# Reshaping a minibinder for ribosomal protein uL10

The target is large ribosomal subunit protein uL10 from Pseudomonadota, a component of the ribosomal stalk.

Target sequence, possibly a single domain: MALNLAQKKEVVAELANVATKAHSLVAAEYAGLTVEQLTELRKKARETGVFLKVAKNTLVRRAVEGTEFECTKDQLTGPLVYAFSTEDPGAAGRLIKEFAKANEQLKAKLVAIGGKAYPASHVDVLASLPTREQALGMLLSVLVQPATMLVRVLAEPASQLARATNAVAQQKQAA

The binder has 65 residues in two helices and starts as: SEIKKIIRKQLKQTEKNVMFLEYIYRKIKRNNGDDKEGKKIMKEIEKKIKILEKVKEIQKELLKS

Co-folded model of the target and the binder:
């Protein structure tokens, strides 16, 4: 049955409130999940600090307007479940990734973090992000590193190629 | 090839670093965007994101061959 106007406004308000506070979002296709499987997903979401909601895409589009998740509004197609990380940026990614291993009918559709939307393949990257405590350490490490060291690390594939090319040239000279 | 396996692994790490820095940038902008120290950190993060985006494009280009 369709929600009435007052019920639709409540869903949008709830989602908007979560969207303004959340660290990240994963939208996933849930077609083919049983009610029991979806109930288990909701239980795991509560245990891991993830707000999980099955909602009409039109309501979600309205709810994310003006938030950092607005970037997703043109990519919401088909029946989706929405997982917002409320405590750390990777929680929703870990939840969806781990649940999908045992329940292959759950398929990530998109990931949103930092005001950008990413394809489903980035669920693994999101799941690997540090927790809040680990993030502070990682941030300090990244910001303290000298620019020259950062350039070397970031350019390493090209530097490895140059070193390999130079090593081959030196090997030919010795032979 | 072994070289492409290394580049794919490093591309994934570059994507992680970009995603993390974009997240931190947004968080600082929201909470400390008007603060002098916040603006300084945001500027440093922007510089690092620009470098990482260039590295990412190079990594993708190397995988196309």
């Amino acid at each position: 049955m369709a929600l009435n106007l007052a019920q639709k406004k409540e869903v949008v308000a709830e989602l908007a409130n979560v969207a303004t506070k959340a660290h990240s979002l994963v939208a996933a296709e849930y077609a083919g999940l049983t009610v029991e499987q979806l109930t288990e997903l909701r239980k795991k979401a509560r245990e891991t600090g993830v707000f999980l909601k099955v909602a009409k895409n039109t309501l979600v589009r309205r709810a994310v307007e003006g938030t950092e998740f607005e970037c997703t509004k043109d990519q919401l197609t088909g029946p989706l479940v929405y997982a917002f990380s409320t405590e750390d940026p990777g929680a929703a990614g870990r939840l969806i990734k781990e649940f999908a291993k045992a329940n292959e009918q759950l398929k990530a559709k998109l990931v949103a973090i930092g005001g950008k939307a990413y394809p489903a393949s980035h669920v693994d990257v999101l799941a690997s992000l540090p927790t809040r405590e680990q993030a502070l350490g990682m941030l300090l490490s990244v910001l303290v590193q000298p620019a020259t060291m950062l350039v070397r690390v970031l350019a390493e594939p090209a530097s490895q190629l140059a070193r390999a090319t130079n090593a081959v040239a030196q090997q030919k000279q010795a032979a | 090839s072994e070289i492409k396996k290394i580049i794919r692994k490093q591309l994934k790490q570059t994507e992680k670093n970009v995603m993390f820095l974009e997240y931190i940038y947004r968080k600082i902008k929201r909470n400390n965007g008007d603060d002098k120290e916040g603006k300084k950190i945001m500027k440093e993060i922007e510089k690092k994101i620009k470098i990482l985006e260039k590295v990412k494009e190079i990594q993708k280009e190397l995988l196309k061959s």

The site on the target includes strand and loop residues around H23, E68 and I113 to Y118, and a mostly helical stretch from H122 to L150. All structures here are computed, and every verdict on binding is a prediction from a modeled interface, not a measurement.

Each candidate is made from, and compared with, the best design so far, called the reference. Mutations are always in the binder.

## 1. R26->M + G38->A

R26 lies in helix 1 and G38 in helix 2. Neither has contacts to compare, because the starting binder cannot be placed reliably on the target. The pair is predicted to be advantageous and becomes the reference.

M26 rests against target E68 and G114, while A38 makes no consistent contact. A flexible, uncharged chain may fit these loops better than arginine does, and alanine may steady helix 2, but the two effects are not separated.

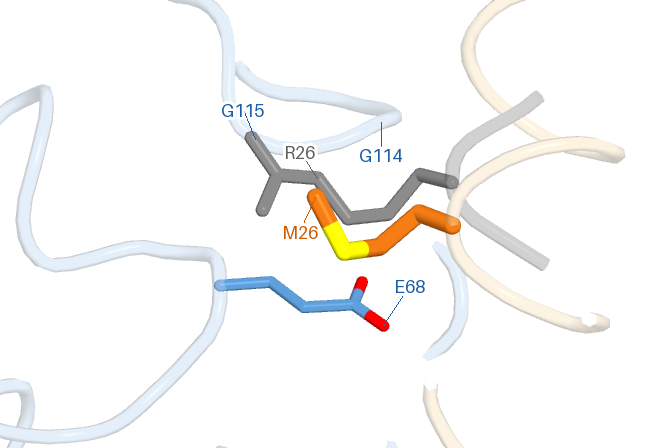
R26->M beside target E68, G114 and G115, with the old side chain gray, the new one orange and target residues blue. Each close-up shows one of several predicted models, with close polar atoms joined by dashes; the discussion ignores those that don't recur across predictions.

## 2. K16->R

K16, in helix 1, hydrogen-bonds to the backbone of target S128 and touches S128 and M138. The mutation is predicted to be tolerated, without gain, so lysine stays. Arginine contacts target V125 and M138 but lacks the hydrogen bond, apparently an even trade between two long, positive side chains.

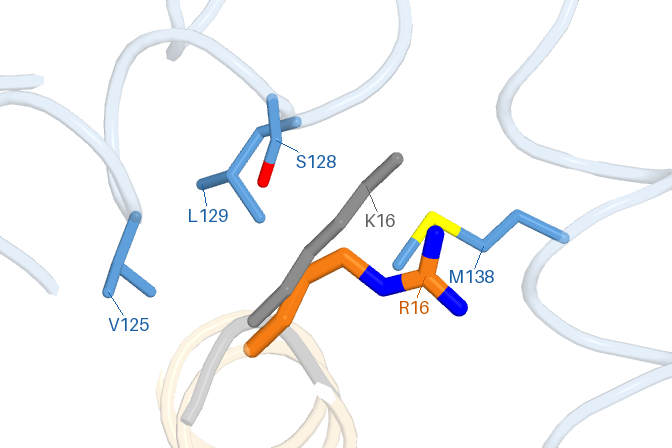
K16->R with target V125, S128, L129 and M138.

## 3. F20->L + K48->Y

F20, in helix 1, covers target P130, A135, M138 and L139, while K48, in helix 2, grazes V142 and L143. The candidate scores below the reference and is dropped.

L20 reaches only target P130 and M138, and Y48 finds no lasting partner. The binder shifts, separating its K16 from target M138 and its N17 and L21 from target V142. Leucine may be too small for this hydrophobic patch, though the tyrosine could also contribute.

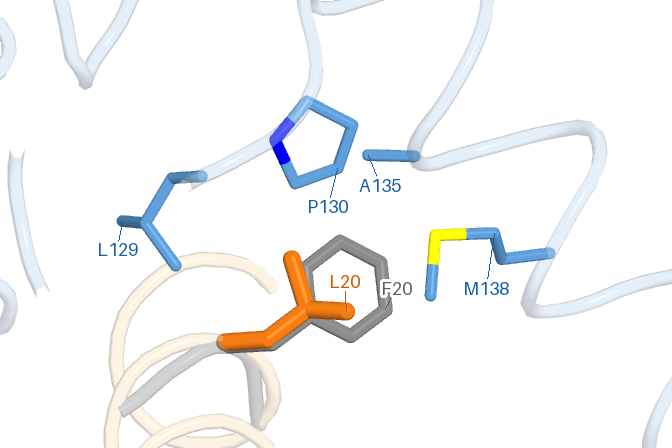
F20->L near target P130, A135 and M138, with the old binder overlaid on the new pose.

## 4. K48->R

This mutation keeps the positive charge of K48, which lightly touches target V142 and L143. It scores about level with the reference and is not retained. R48 hydrogen-bonds to the backbone of target V142 and Q145. Such bonds may merely replace bonds to water, so extra contacts need not improve a design.

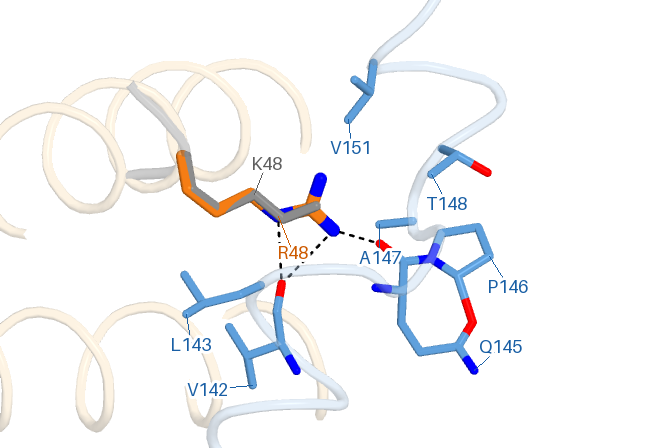
K48->R near target V142, L143, Q145 and P146, with the old binder overlaid on the new pose.

## 5. K12->F

K12 sits in helix 1 without a regular partner on the target. The calculation strongly favors the mutation, and F12 joins the reference.

The binder repositions, and the ring lies against target D124, V125 and S128. A broad nonpolar side chain probably buries surface on this target helix that lysine leaves exposed, extending the interface.

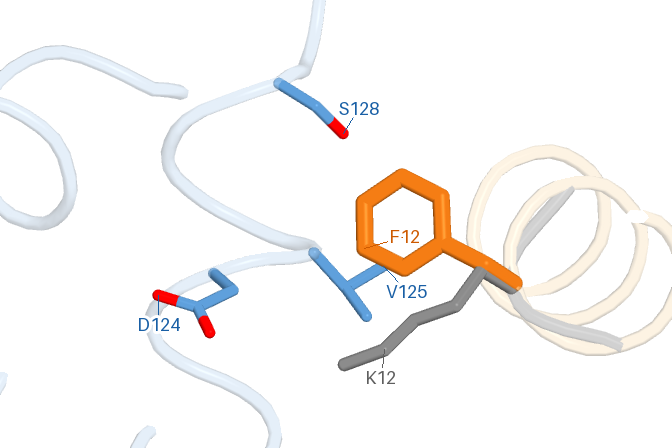
K12->F with target D124, V125 and S128, the old binder superimposed on the new pose.

## 6. I3->M + I7->T + E15->M

All three positions are in helix 1. I3 and I7 make no persistent contact, while E15 touches target V125. The candidate scores above the reference, and all three mutations carry forward.

The pose adjusts, and M15 meets target H122 as well as V125, while M3 and T7 stay unengaged. Replacing a charge beside valine with a nonpolar chain is the likeliest benefit, although it is not tested alone.

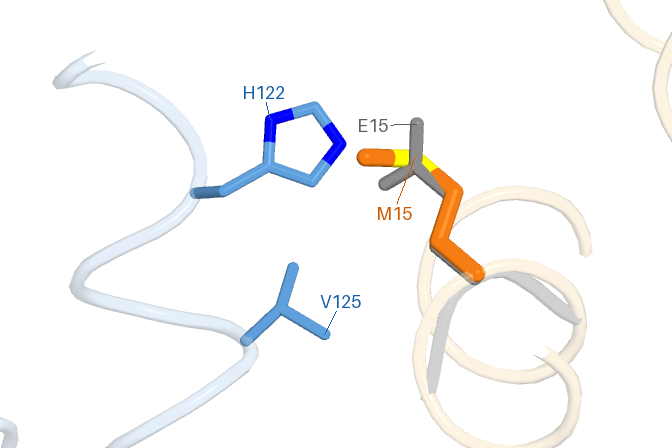
E15->M with target H122 and V125, the old binder superimposed on the new pose.

## 7. M26->A

M26 leans on target E68 and G114. Shortening it is predicted to be severely damaging, so methionine stays. The binder no longer has a dependable placement, which suggests that it needs a side chain long enough to reach these loops.

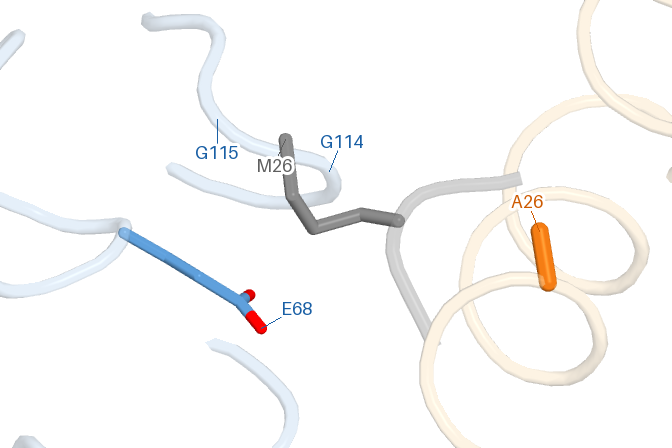
M26->A near target E68, G114 and G115, with the variant overlaid on the earlier pose.

## 8. E37->K

This mutation reverses a charge in helix 2, where E37 has no stable target contact. It is predicted to be tolerated, and the reference is unchanged. K37 is equally unengaged, which probably explains why the sign of the charge matters little.

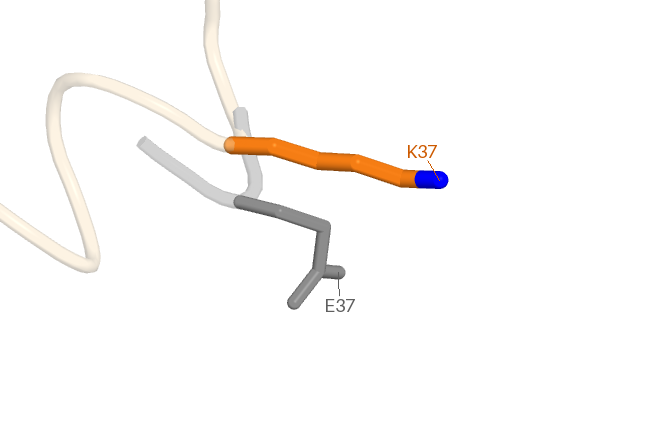
E37->K, with no target residue near enough to draw.

## 9. F20->L + L52->E

F20 occupies the patch formed by target P130, A135, M138 and L139, and L52, in helix 2, brushes V142. The pair is strongly disfavored by the calculation and is discarded.

No trustworthy complex emerges. Leucine may again underfill the patch, while glutamate brings a charge near a hydrophobic surface and could disturb packing between the binder's helices.

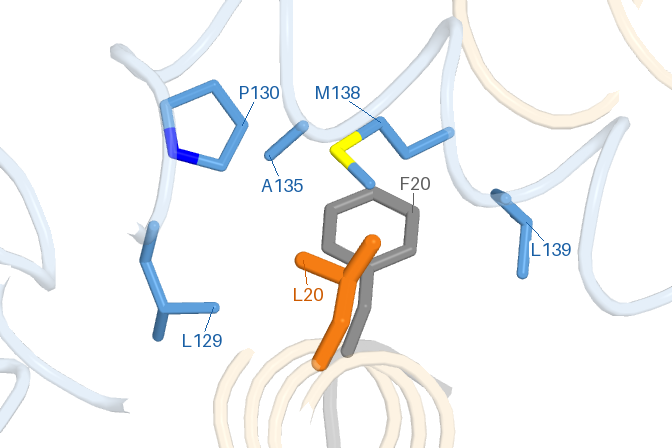
F20->L with target L129, P130, A135, M138 and L139.

## 10. E22->G + L52->D + L62->R

E22, in helix 1, forms a salt bridge with target K116. In helix 2, L52 skims target V142 and L62 has no regular contact. This candidate scores far below the reference and is set aside.

Its position on the target is uncertain. Glycine cannot make the salt bridge, and both glycine and aspartate tend to weaken helices, so interface and fold may both suffer.

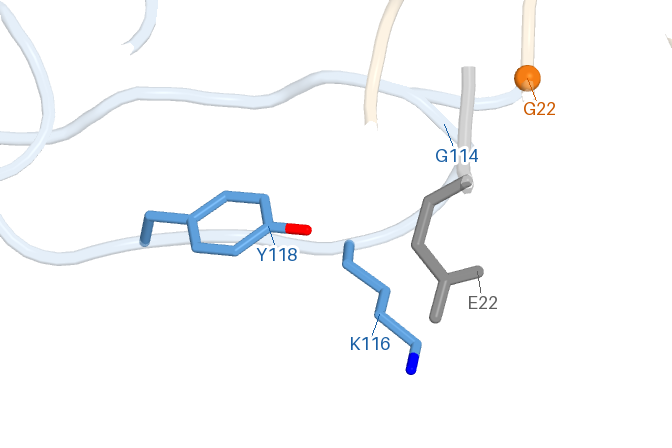
E22->G near target G114, K116 and Y118, with the variant overlaid on the earlier pose.

## 11. M3->E + N17->F

M3 has no lasting target contact, whereas N17, midway along helix 1, sits against target V142. The combination is predicted to be highly damaging and is not kept. With no reliable pose to inspect, one plausible explanation is that phenylalanine is too bulky for the space asparagine occupies.

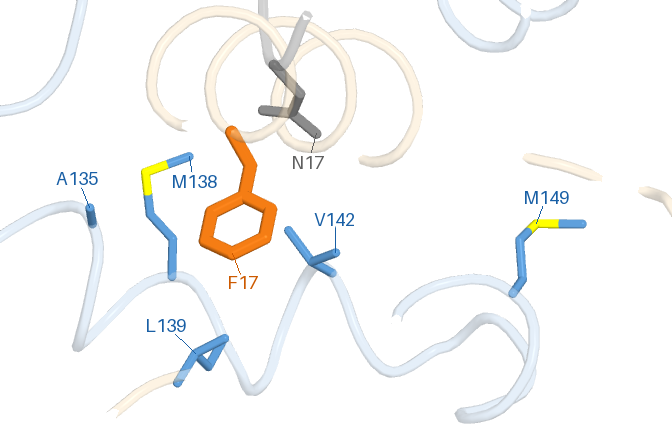
N17->F with target A135, M138, L139, V142 and M149.

## 12. Q10->K + L21->Y + R30->Y

Along helix 1, Q10 has no consistent partner and L21 touches target V142. R30 hydrogen-bonds to the backbone of target T20 and forms a salt bridge with E68. The calculation heavily disfavors the candidate, and the reference stands.

The binding arrangement becomes unclear. Tyrosine cannot replace arginine's charge at 30 and may crowd the interface at 21, but neither change can be singled out.

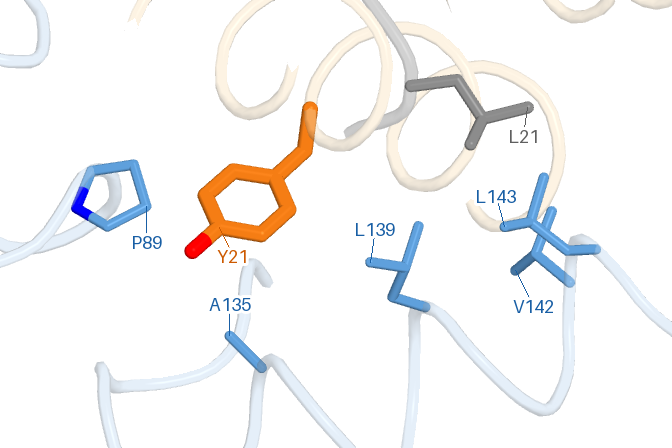
L21->Y near target L139, V142 and L143, with the variant overlaid on the earlier pose.

## 13. K5->R + M26->A

K5, early in helix 1, makes no sustained contact, and M26 meets target E68 and G114. The pair scores far below the reference and is dropped. Again the binder cannot be placed with confidence. M26->A does this alone in candidate 7, and the conservative change at 5 offers no rescue.

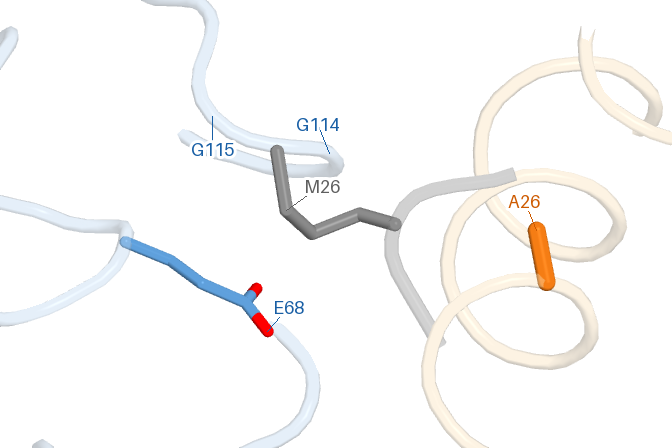
M26->A with target E68, G114 and G115, the variant superimposed on the earlier pose.

## 14. M3->E + T7->I

Neither M3 nor T7 engages the target steadily, and T7->I restores the starting residue. The calculation favors neither design, so the reference remains.

The pose moves, but both positions stay outside the interface. This supports M15 as the source of the gain in candidate 6, and points to N17->F as the cause of the loss in candidate 11.

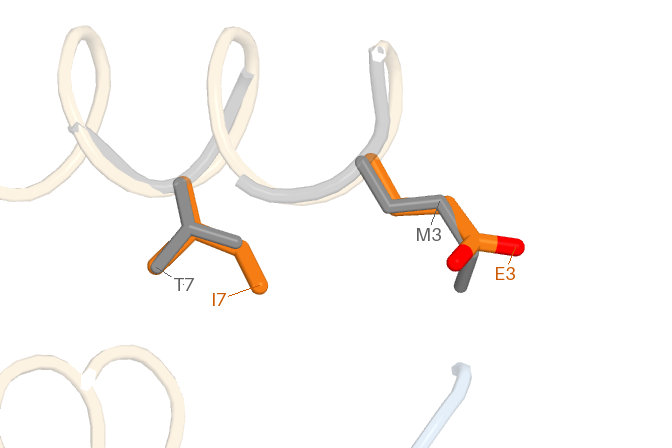
M3->E + T7->I, with the old binder overlaid on the new pose and no target residue close enough to show.

## 15. M3->Y

An aromatic ring replaces M3, which has no regular target partner. The change is predicted to be tolerated but is not adopted.

Y3 finds no partner either. As the pose changes, binder I45 gains contact with target L143 and binder V55 loses target L150, differences that may cancel out.

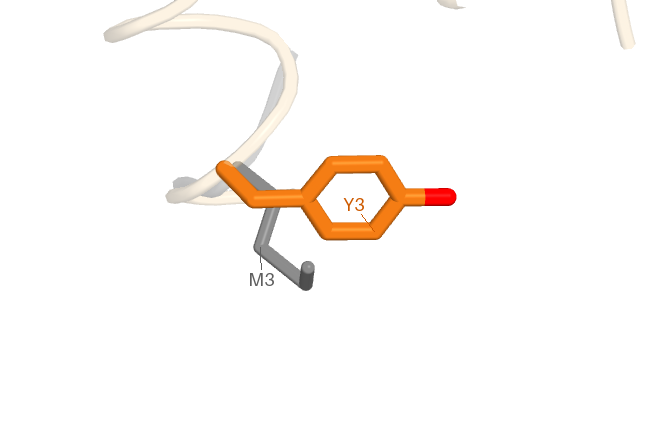
M3->Y, with the old binder superimposed on the new pose and no target residue within drawing range.

## 16. E22->Q + N32->L + E37->K

E22 pairs with the positive charge of target K116, while N32 in helix 1 and E37 in helix 2 lack steady contacts. The trio is predicted to be very damaging and is rejected.

Q22 still touches target K116 and hydrogen-bonds to the G114 backbone, but the salt bridge is gone. L32 and K37 remain unengaged. The binder shifts, and its K16, N17 and F20 lose target M138, V142 and L139, respectively. Since E37->K is tolerated alone, the lost charge at 22 is the leading suspect, though N32->L may share responsibility.

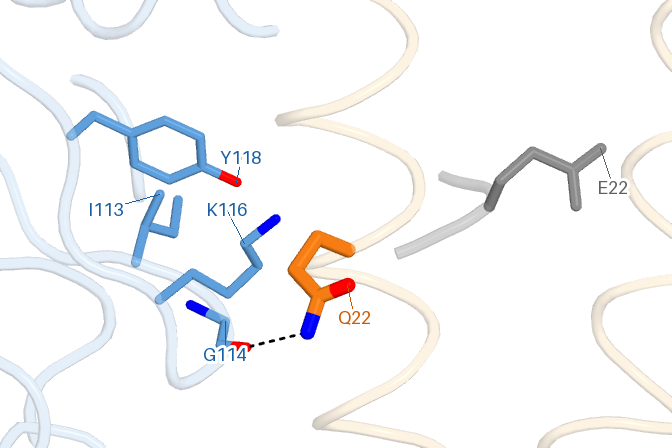
E22->Q near target I113, G114, K116 and Y118, with the old binder overlaid on the new pose.

## 17. F12->D + N17->V + Y23->S

In helix 1, F12 lies against target D124, V125 and S128, and N17 against V142. Y23 hydrogen-bonds to target H23 and also contacts P89 and I113. Scoring far below the reference, this candidate is discarded.

No convincing pose remains. Two large rings are lost at once, and binder D12 may repel target D124. The share due to each mutation is unknown.

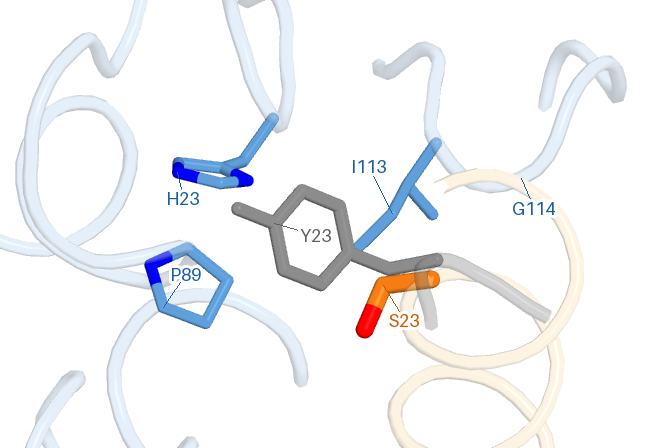
Binder Y23->S with target H23, P89, I113 and G114.

## 18. M19->R

M19, in the middle of helix 1, nestles among target I113, Y118, H122, V125, L126 and L129. Arginine is sharply disfavored by the calculation, so methionine stays. This single mutation leaves the binder without a reliable placement, probably because the largely hydrophobic pocket cannot accommodate a bulky charged group.

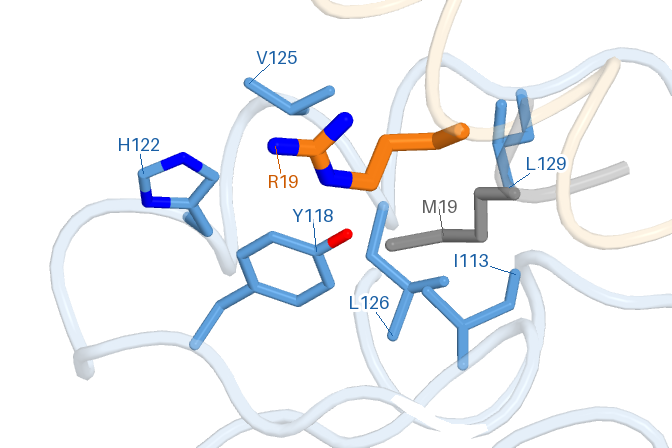
M19->R with target I113, Y118, H122, V125, L126 and L129.

## 19. F20->R + Y23->E + I51->V

F20 covers target P130, A135, M138 and L139, and Y23 engages target H23, P89 and I113. I51, in helix 2, just reaches target L150. The set is predicted to be severely damaging and is not kept.

The model gives no dependable complex. Putting charges in place of two rings on mostly nonpolar surfaces is a likelier cause than the small trim at 51.

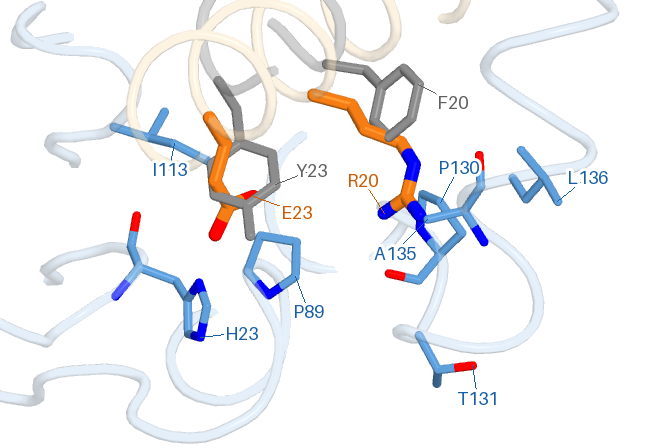
F20->R + Y23->E near target H23, P89, I113, P130 and A135, with the variant overlaid on the earlier pose.

## The final design

Candidate 6 is the overall best and scores far above the start, with a confidently predicted interface. It carries I3->M + I7->T + K12->F + E15->M + R26->M + G38->A.

Final sequence: SEMKKITRKQLFQTMKNVMFLEYIYMKIKRNNGDDKEAKKIMKEIEKKIKILEKVKEIQKELLKS

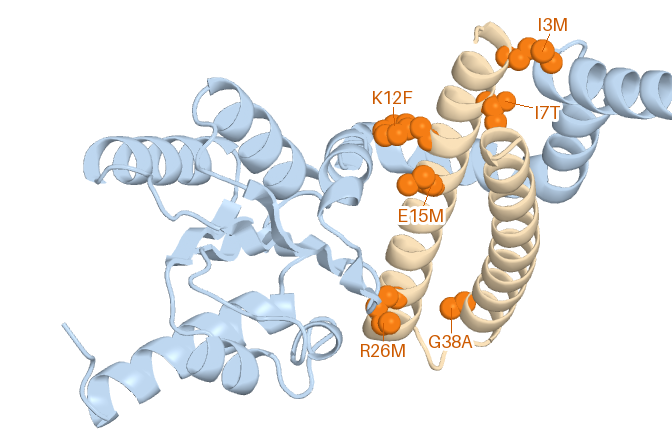
The final complex, with the target pale blue, the binder pale orange and side chains that differ from the start as orange spheres.

## What this target wants from a binder

The predictions favor a largely hydrophobic face along binder helix 1. M19 fills the pocket between target I113 and L129, F20 covers the patch around M138, and Y23 offers a ring and a hydrogen bond to target H23. At one end, the aromatic F12 and probably the nonpolar M15 improve coverage around target V125. At the other, M26 supplies the length to reach target E68 and G114. Single mutations support the choices at 12, 19 and 26, while the evidence for 15, 20 and 23 comes from combinations.

Around this face, the calculations appear to favor a negative residue at 22 opposite target K116 and, less certainly, a positive one at 30 opposite E68. Lysine and arginine both serve at binder positions 16 and 48. Helix 2 plays a smaller part, through K48 and V55, and the substitutions at the unengaged positions 3, 7 and 37 seem to matter little.

The clearest changes to avoid are arginine at 19 and truncation at 26. Combined mutations also caution against shrinking or charging the rings at 12, 20 and 23, neutralizing E22, adding bulky rings at 17 or 21 beside target V142, and placing an acidic residue at 52.